# Changing a minibinder against TEN1

The target is the telomere length regulation and capping protein TEN1 from Leotiomycetes.

Target sequence: MAGVQNGPIPTRLTLLSNLRNFSPGSKVRFLGCVTKYSTQTAILTLEHNHPPGNLLKAQVDVRLLVSTLKSNETQVGEWVHVMGYIANDQKPNGTTNRNLDVGIQAVVLWCAGPLSLTGYERSLDQRAIDERKNTGTR

Starting minibinder: NMSKKEKKRKKLFIALIKLLERVDDPKMMKLLRELFAMLKNGEATPEQISAEIKKALKGDPELMAIFKKVMN

Predicted starting complex, target first:
Amino acid sequence: MAGVQNGPIPTRLTLLSNLRNFSPGSKVRFLGCVTKYSTQTAILTLEHNHPPGNLLKAQVDVRLLVSTLKSNETQVGEWVHVMGYIANDQKPNGTTNRNLDVGIQAVVLWCAGPLSLTGYERSLDQRAIDERKNTGTR
Amino acid sequence: NMSKKEKKRKKLFIALIKLLERVDDPKMMKLLRELFAMLKNGEATPEQISAEIKKALKGDPELMAIFKKVMN
């Protein structure tokens, strides 16, 4: 089917720690813990300390969602899933803080509910291993 | 123990997530995002959401197949 257009690039299920591996415009799905929410900018800050010591923060723009967000989806300490796009970087005035941040334009967001964090982390680590095996052969 | 209605709602939620994962068309994304929110917030019945999804996916057999697989 060489003449069939490839469909949209599939959403990549990834650890928050790996979000900088994707170029702007890439579509991702990840899990993070809310550490800050600014109602003025509609930016939700998410973190996930895996692997241990990960300092990367996802700055999630939720402007398209503000009328439909539930109150618990923005509470500090809540674990949420996000599907969205890696944002084009906007250069901050005179800073390089982008090394510790990645911008996300949210499409949908929802609370994780009952969650085995360890199970999630092991599953995503194994997925990354399997993806390397598949691309390394044939 | 979940009711039949709760099971259908959960399947529709999963289906919308899987559909949204495969769509980049802004018009379709906006529609699916709105249906996701209506389902999440209880603003429409599962039957209403299912009907709107089928209407939106008419003419897209690949996405329709994904939807049907989840709802099976």
């Amino acid at each position: 089917m060489a003449g069939v257009q490839n469909g949209p690039i599939p959403t990549r299920l990834t650890l928050l720690s790996n979000l900088r591996n994707f170029s702007p415009g890439s579509k991702v799905r990840f899990l993070g813990c809310v550490t800050k929410y600014s109602t003025q900018t509609a930016i939700l800050t998410l973190e996930h300390n895996h692997p241990p010591g990960n300092l990367l923060k996802a700055q999630v723009d939720v402007r398209l969602l503000v009328s439909t967000l539930k109150s618990n989806e923005t509470q500090v300490g809540e674990w949420v899933h996000v599907m969205g796009y890696i944002a084009n970087d906007q250069k901050p005035n005179g800073t390089t803080n982008r090394n510790l941040d990645v911008g996300i334009q949210a499409v949908v967001l929802w609370c994780a509910g009952p969650l085995s964090l360890t199970g999630y982390e092991r599953s995503l680590d194994q997925r990354a291993i399997d993806e390397r095996k598949n691309t390394g052969t044939r | 123990n979940m009711s039949k209605k709760e099971k259908k709602r959960k399947k529709l939620f999963i289906a919308l997530i899987k559909l949204l994962e495969r769509v980049d068309d802004p018009k379709m994304m906006k529609l699916l995002r709105e249906l996701f929110a209506m389902l999440k917030n209880g603003e429409a019945t599962p039957e209403q959401i299912s009907a709107e999804i089928k209407k939106a996916l008419k003419g897209d057999p690949e996405l329709m197949a994904i939807f049907k697989k989840v709802m099976n």

Each binding verdict here is computed from the interface of a predicted structure; nothing is measured.

## V23→E and K40→F

The first mutant, with binder changes V23→E and K40→F, ranks far worse than the start, which remains the working design. Originally, loop residue V23 hydrogen-bonds through its backbone to target K27, while K40, in helix 2, forms a salt bridge with target E73 and hydrogen-bonds to the backbone of target L109. Phenylalanine can make neither of these K40 bonds, which may be why no reliable complex emerges.

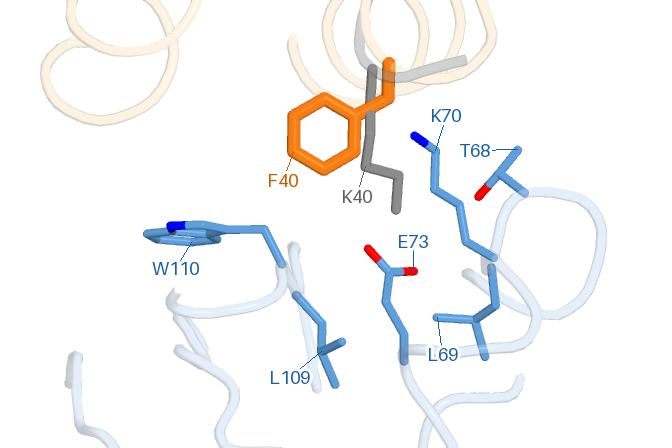
K40→F overlaid on the earlier pose, with the old side chain gray, the new one orange and target residues, including K70, E73 and L109, blue. The close-ups each come from a single predicted structure, whose polar contacts are dashed; only those that persist from model to model count as bonds in the text.

## F36→P and K40→R

Computed binding goes down sharply with F36→P and K40→R. Binder F36 normally rests against target V108 and W110, but this mutant cannot be placed with confidence. Arginine keeps the charge at 40, whereas proline removes the aromatic ring and may distort helix 2, making it the likelier culprit.

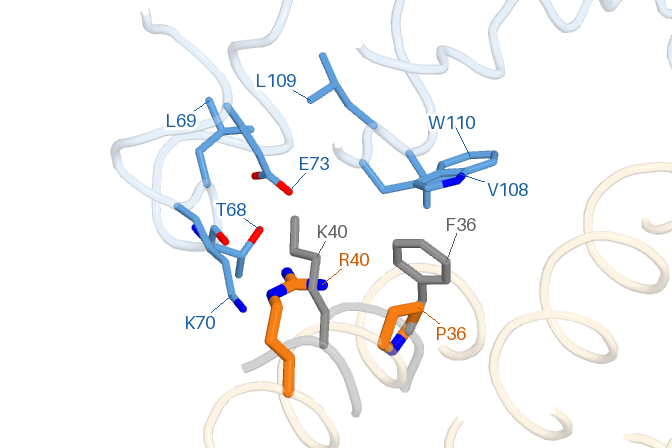
F36→P and K40→R on the earlier pose, near target E73, V108 and W110.

## M29→E and A44→G

With M29→E and A44→G, the mutant ranks better and becomes the working design. In helix 2, glutamate keeps methionine's packing against target Y85 and V107, adding a salt bridge to target K27 and a hydrogen bond to Y85. These gains plausibly outweigh the loss of binder D24's bond to Y85 and K40's packing against target E73. Loop position 44 has no lasting contact either way, though glycine could contribute indirectly.

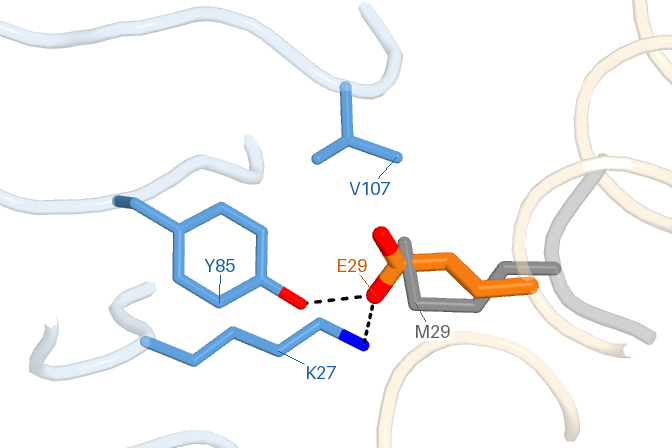
M29→E beside target K27, Y85 and V107.

## R22→E and E29→K

The charge reversals R22→E and E29→K are predicted to be very harmful. Binder R22, in helix 1, only grazes target P8, but E29 pairs with target K27. A lysine at 29 would face a like charge, a possible reason the mutant finds no convincing placement.

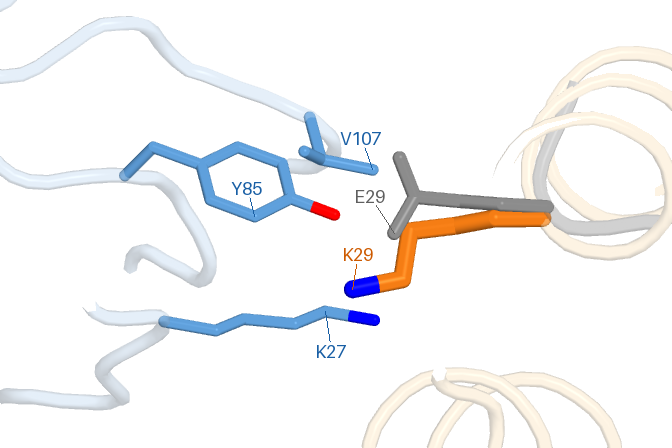
E29→K on the earlier pose, with target K27, Y85 and V107.

## E21→T and R22→Q

Combining E21→T with R22→Q ranks far worse. From helix 1, E21 hydrogen-bonds through its backbone to target T11, packs against target T11 and M83, and forms a salt bridge with target R29. Short, neutral threonine cannot supply that bridge, which may help explain why the binder's position becomes uncertain.

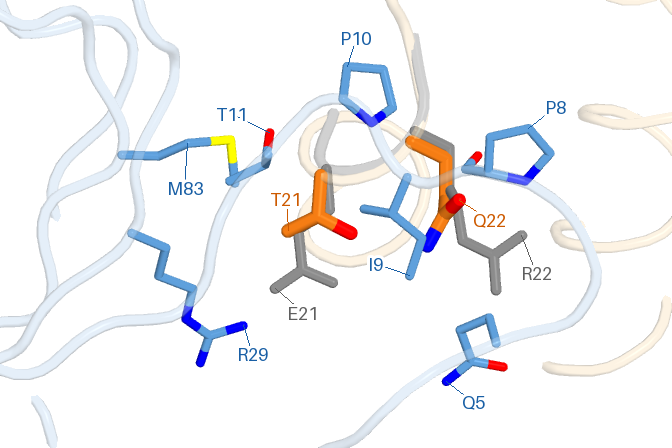
E21→T and R22→Q on the earlier pose, near target P8, T11, R29 and M83.

## K40→G and E62→R

K40→G with E62→R sends computed binding far down, leaving no dependable model of the complex. Binder E62, in helix 4, merely brushes target N6 and G7. The greater loss is probably K40's side chain, which reaches target E73 and the backbone of target T68 and L109. Glycine may also loosen helix 2.

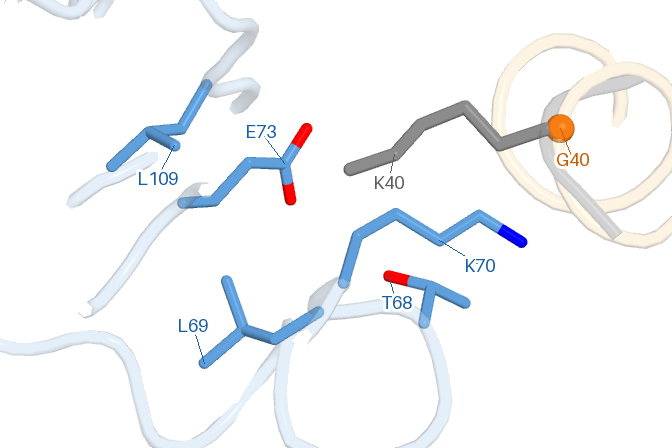
K40→G on the earlier pose, among target T68, K70, E73 and L109.

## R22→K and G44→A

The mutant carrying R22→K and G44→A ranks worse. Position 22 loses its faint touch on target P8, and the restored alanine at 44 makes no persistent contact. Elsewhere, binder K40 and N41 gain packing against target E73 and T68, respectively, so the contacts do not readily explain the decline.

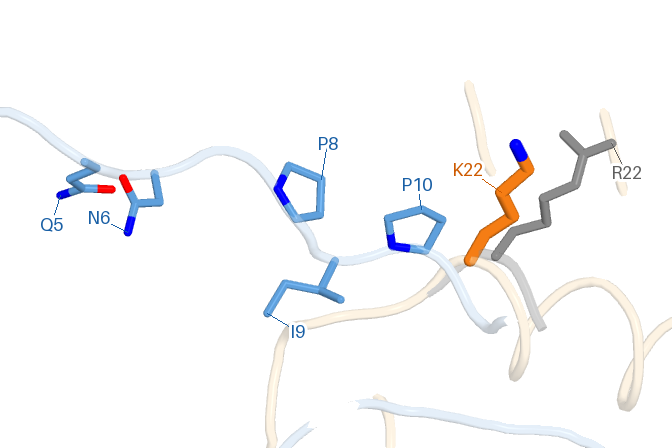
R22→K near target P8, I9 and P10.

## L20→N and E29→Q

Together, L20→N and E29→Q rank far worse, and their docking is unreliable. Binder L20, in helix 1, normally lies against target M83 and V108, a hydrophobic surface that should suit polar asparagine poorly. Glutamine keeps E29's length but lacks the charge that pairs with target K27. Either loss could matter.

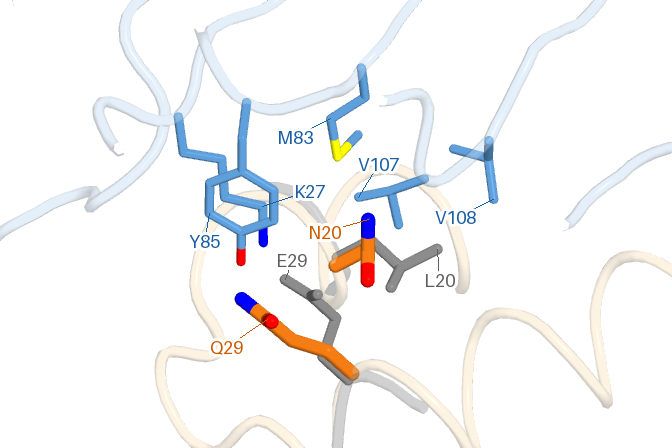
L20→N and E29→Q on the earlier pose, facing target K27, M83, Y85 and V108.

## E21→S and V23→M

For E21→S with V23→M, computed binding goes down steeply and no trustworthy arrangement appears. Serine gives up the salt bridge to target R29. Binder V23 contacts target K27 through its backbone, which methionine could do in principle, although a longer side chain might shift the loop.

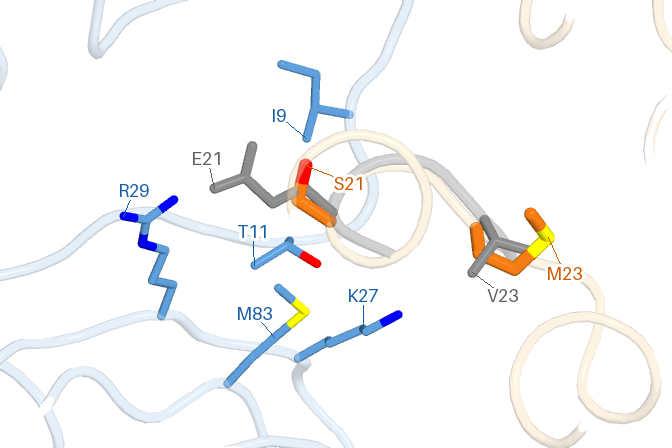
E21→S and V23→M on the earlier pose, beside target T11, K27 and R29.

## L20→Q and E21→R

The pair L20→Q and E21→R is predicted to be severely harmful. The new contacts are uncertain, but the old ones suggest two problems: glutamine brings a polar group to target M83 and V108, and arginine sets a positive charge against target R29.

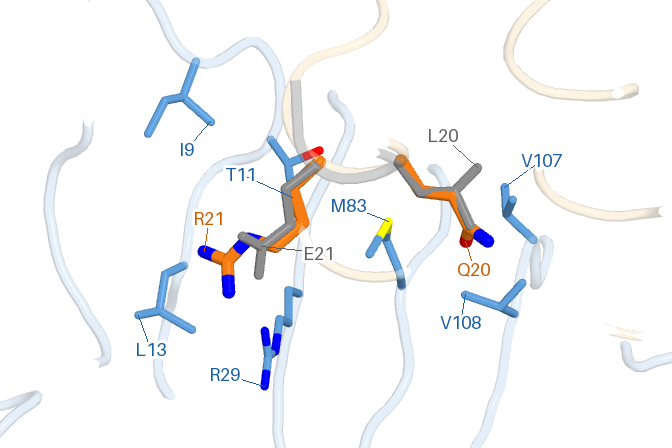
L20→Q and E21→R on the earlier pose, near target R29, M83 and V108.

## E21→V and E29→V

Introducing E21→V and E29→V makes the design rank far worse, with no settled placement. Valine could offer some packing, but it cannot preserve the salt bridges to target R29 and K27. Its branched side chain is also less suited to helices.

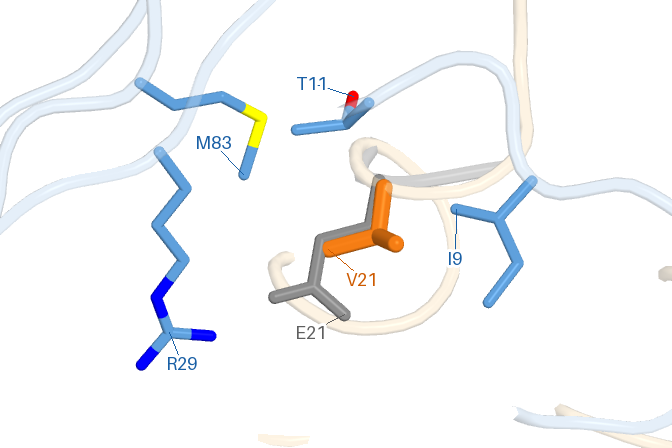
E21→V on the earlier pose, with target T11, R29 and M83.

## I17→P and E21→Q

A large drop in computed binding follows I17→P and E21→Q, and the complex is poorly defined. Binder I17 ordinarily leans on target W110, and proline may disturb both that contact and helix 1. Glutamine, though close to glutamate in shape, cannot form the salt bridge to target R29.

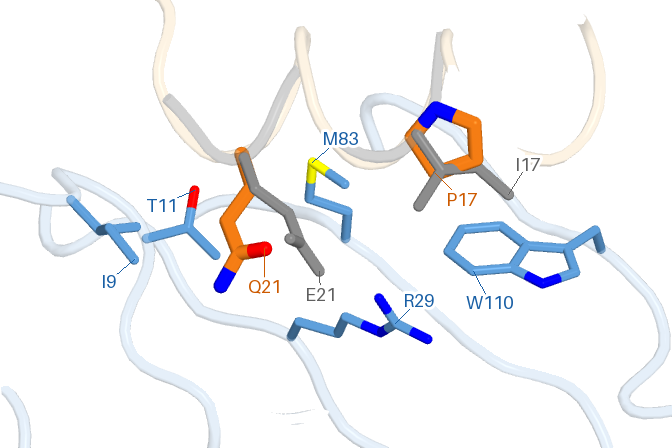
I17→P and E21→Q on the earlier pose, near target R29, M83 and W110.

## L20→A and E21→Y

With L20→A and E21→Y, the mutant ranks far worse and cannot be docked reliably. Alanine probably falls short of the target M83 and V108 surface that leucine covers. Tyrosine adds bulk next door, but at the expense of the negative charge facing target R29.

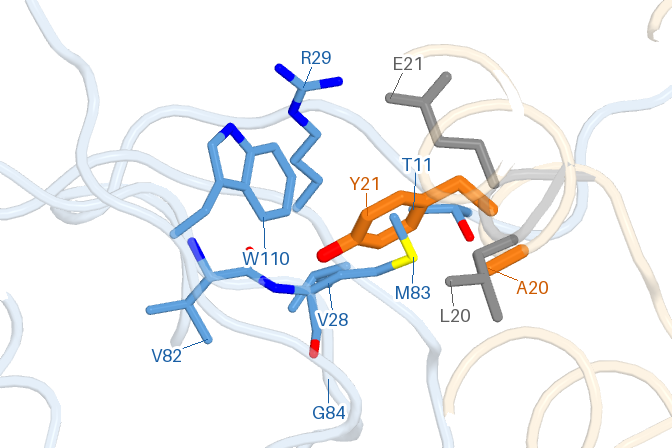
L20→A and E21→Y on the earlier pose, beside target T11, R29 and M83.

## R22→K and E29→D

R22→K and E29→D take computed binding far down. Lysine skims target P8 much as arginine does. Aspartate, however, only just reaches target K27 and Y85, losing glutamate's salt bridge, hydrogen bond and packing. It is one carbon shorter, so reach appears to matter as well as charge, although R22→K may share the blame.

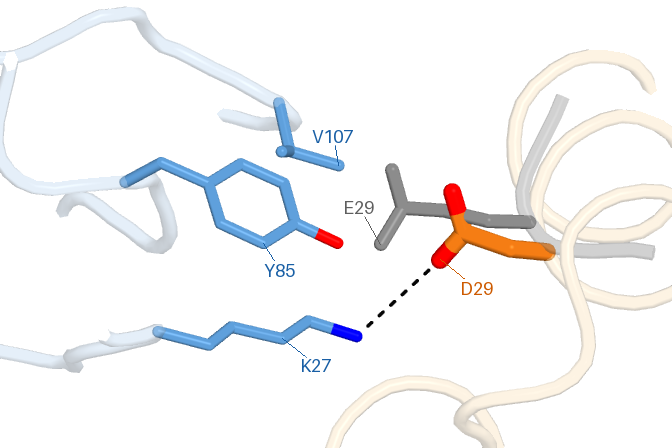
E29→D with target K27, Y85 and V107.

## E21→F and F36→M

Changing E21→F alongside F36→M is predicted to be highly harmful, and no credible complex results. Phenylalanine at 21 forfeits the salt bridge to target R29. Methionine keeps position 36 hydrophobic but may fit target V108 and W110 less well than a flat ring.

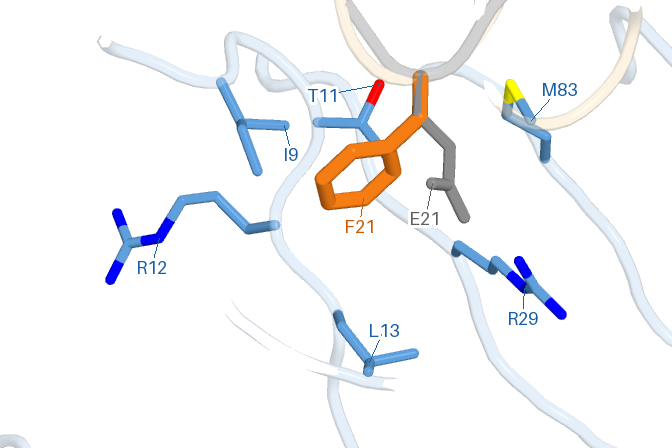
E21→F on the earlier pose, near target T11, R29 and M83.

## D24→E and E29→S

Computed binding goes down with D24→E and E29→S. The longer loop residue at 24 gains packing against target P10, but serine loses the bonds to target K27 and Y85 and hardly reaches target V107. The new contact apparently does not make up the difference.

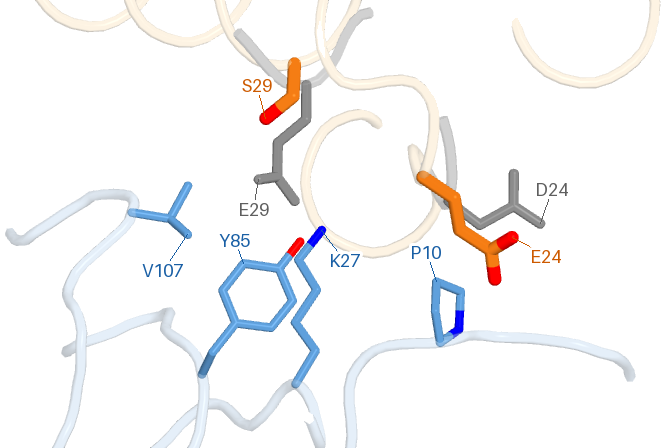
D24→E and E29→S with target P10, K27, Y85 and V107.

## I17→Y and N41→E

The I17→Y and N41→E mutant ranks far worse, its placement in doubt. Tyrosine may be too large for I17's spot against target W110. Binder N41, in helix 2, has only glancing contact with target S67 and T68, so the effect of a charge there is hard to judge.

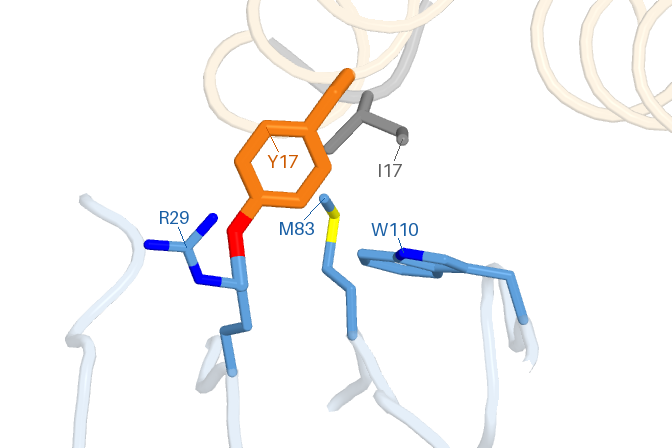
I17→Y near target R29, M83 and W110.

## K10→A and I14→P

K10→A and I14→P are predicted to be helpful as a pair, and both enter the working design. Neither helix 1 position holds a stable target contact before or after, though binder K40 regains its packing against target E73. Proline might adjust the helix's shape, but direct contacts do not account for the gain.

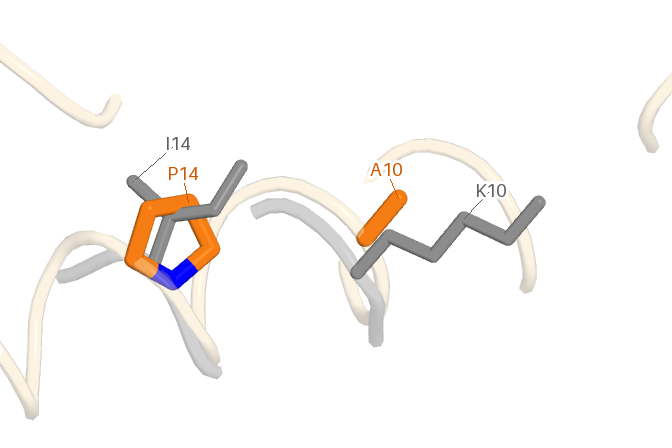
K10→A and I14→P, with no target residue near enough to draw.

## What TEN1 wants from a binder

The best design carries K10→A, I14→P, M29→E and A44→G. It ranks far better than the start, and its interface is predicted with confidence.

Final sequence: NMSKKEKKRAKLFPALIKLLERVDDPKMEKLLRELFAMLKNGEGTPEQISAEIKKALKGDPELMAIFKKVMN

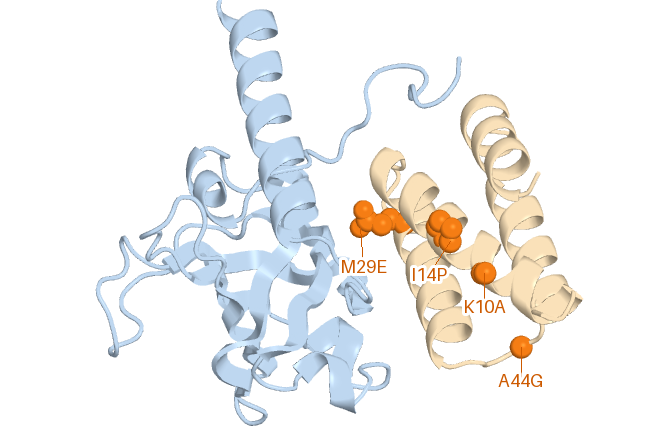
The final complex, with the target pale blue, the binder pale orange and side chains that differ from the start as orange spheres.

The predictions favor a hydrophobic center flanked by matched charges. Binder F13, I17 and F36 cover target W110, while L20, R33 and F36 pack against the strand surface formed by target M83, V107 and V108. Around them, glutamate at binder position 21 pairs with target R29, glutamate at 29 with target K27, and lysine at 40 with target E73. Backbone hydrogen bonds from binder L20, E21 and V23 to target T11 and K27 complete the arrangement.

Because the changes come in pairs, each position's preference is an inference. Still, the predictions argue against shortening, neutralizing or reversing those glutamates, replacing K40, making L20 small or polar, or reshaping I17 and F36. Proline accompanies large losses at contact positions 17 and 36 but a gain at 14, so its effect seems to depend on where it sits.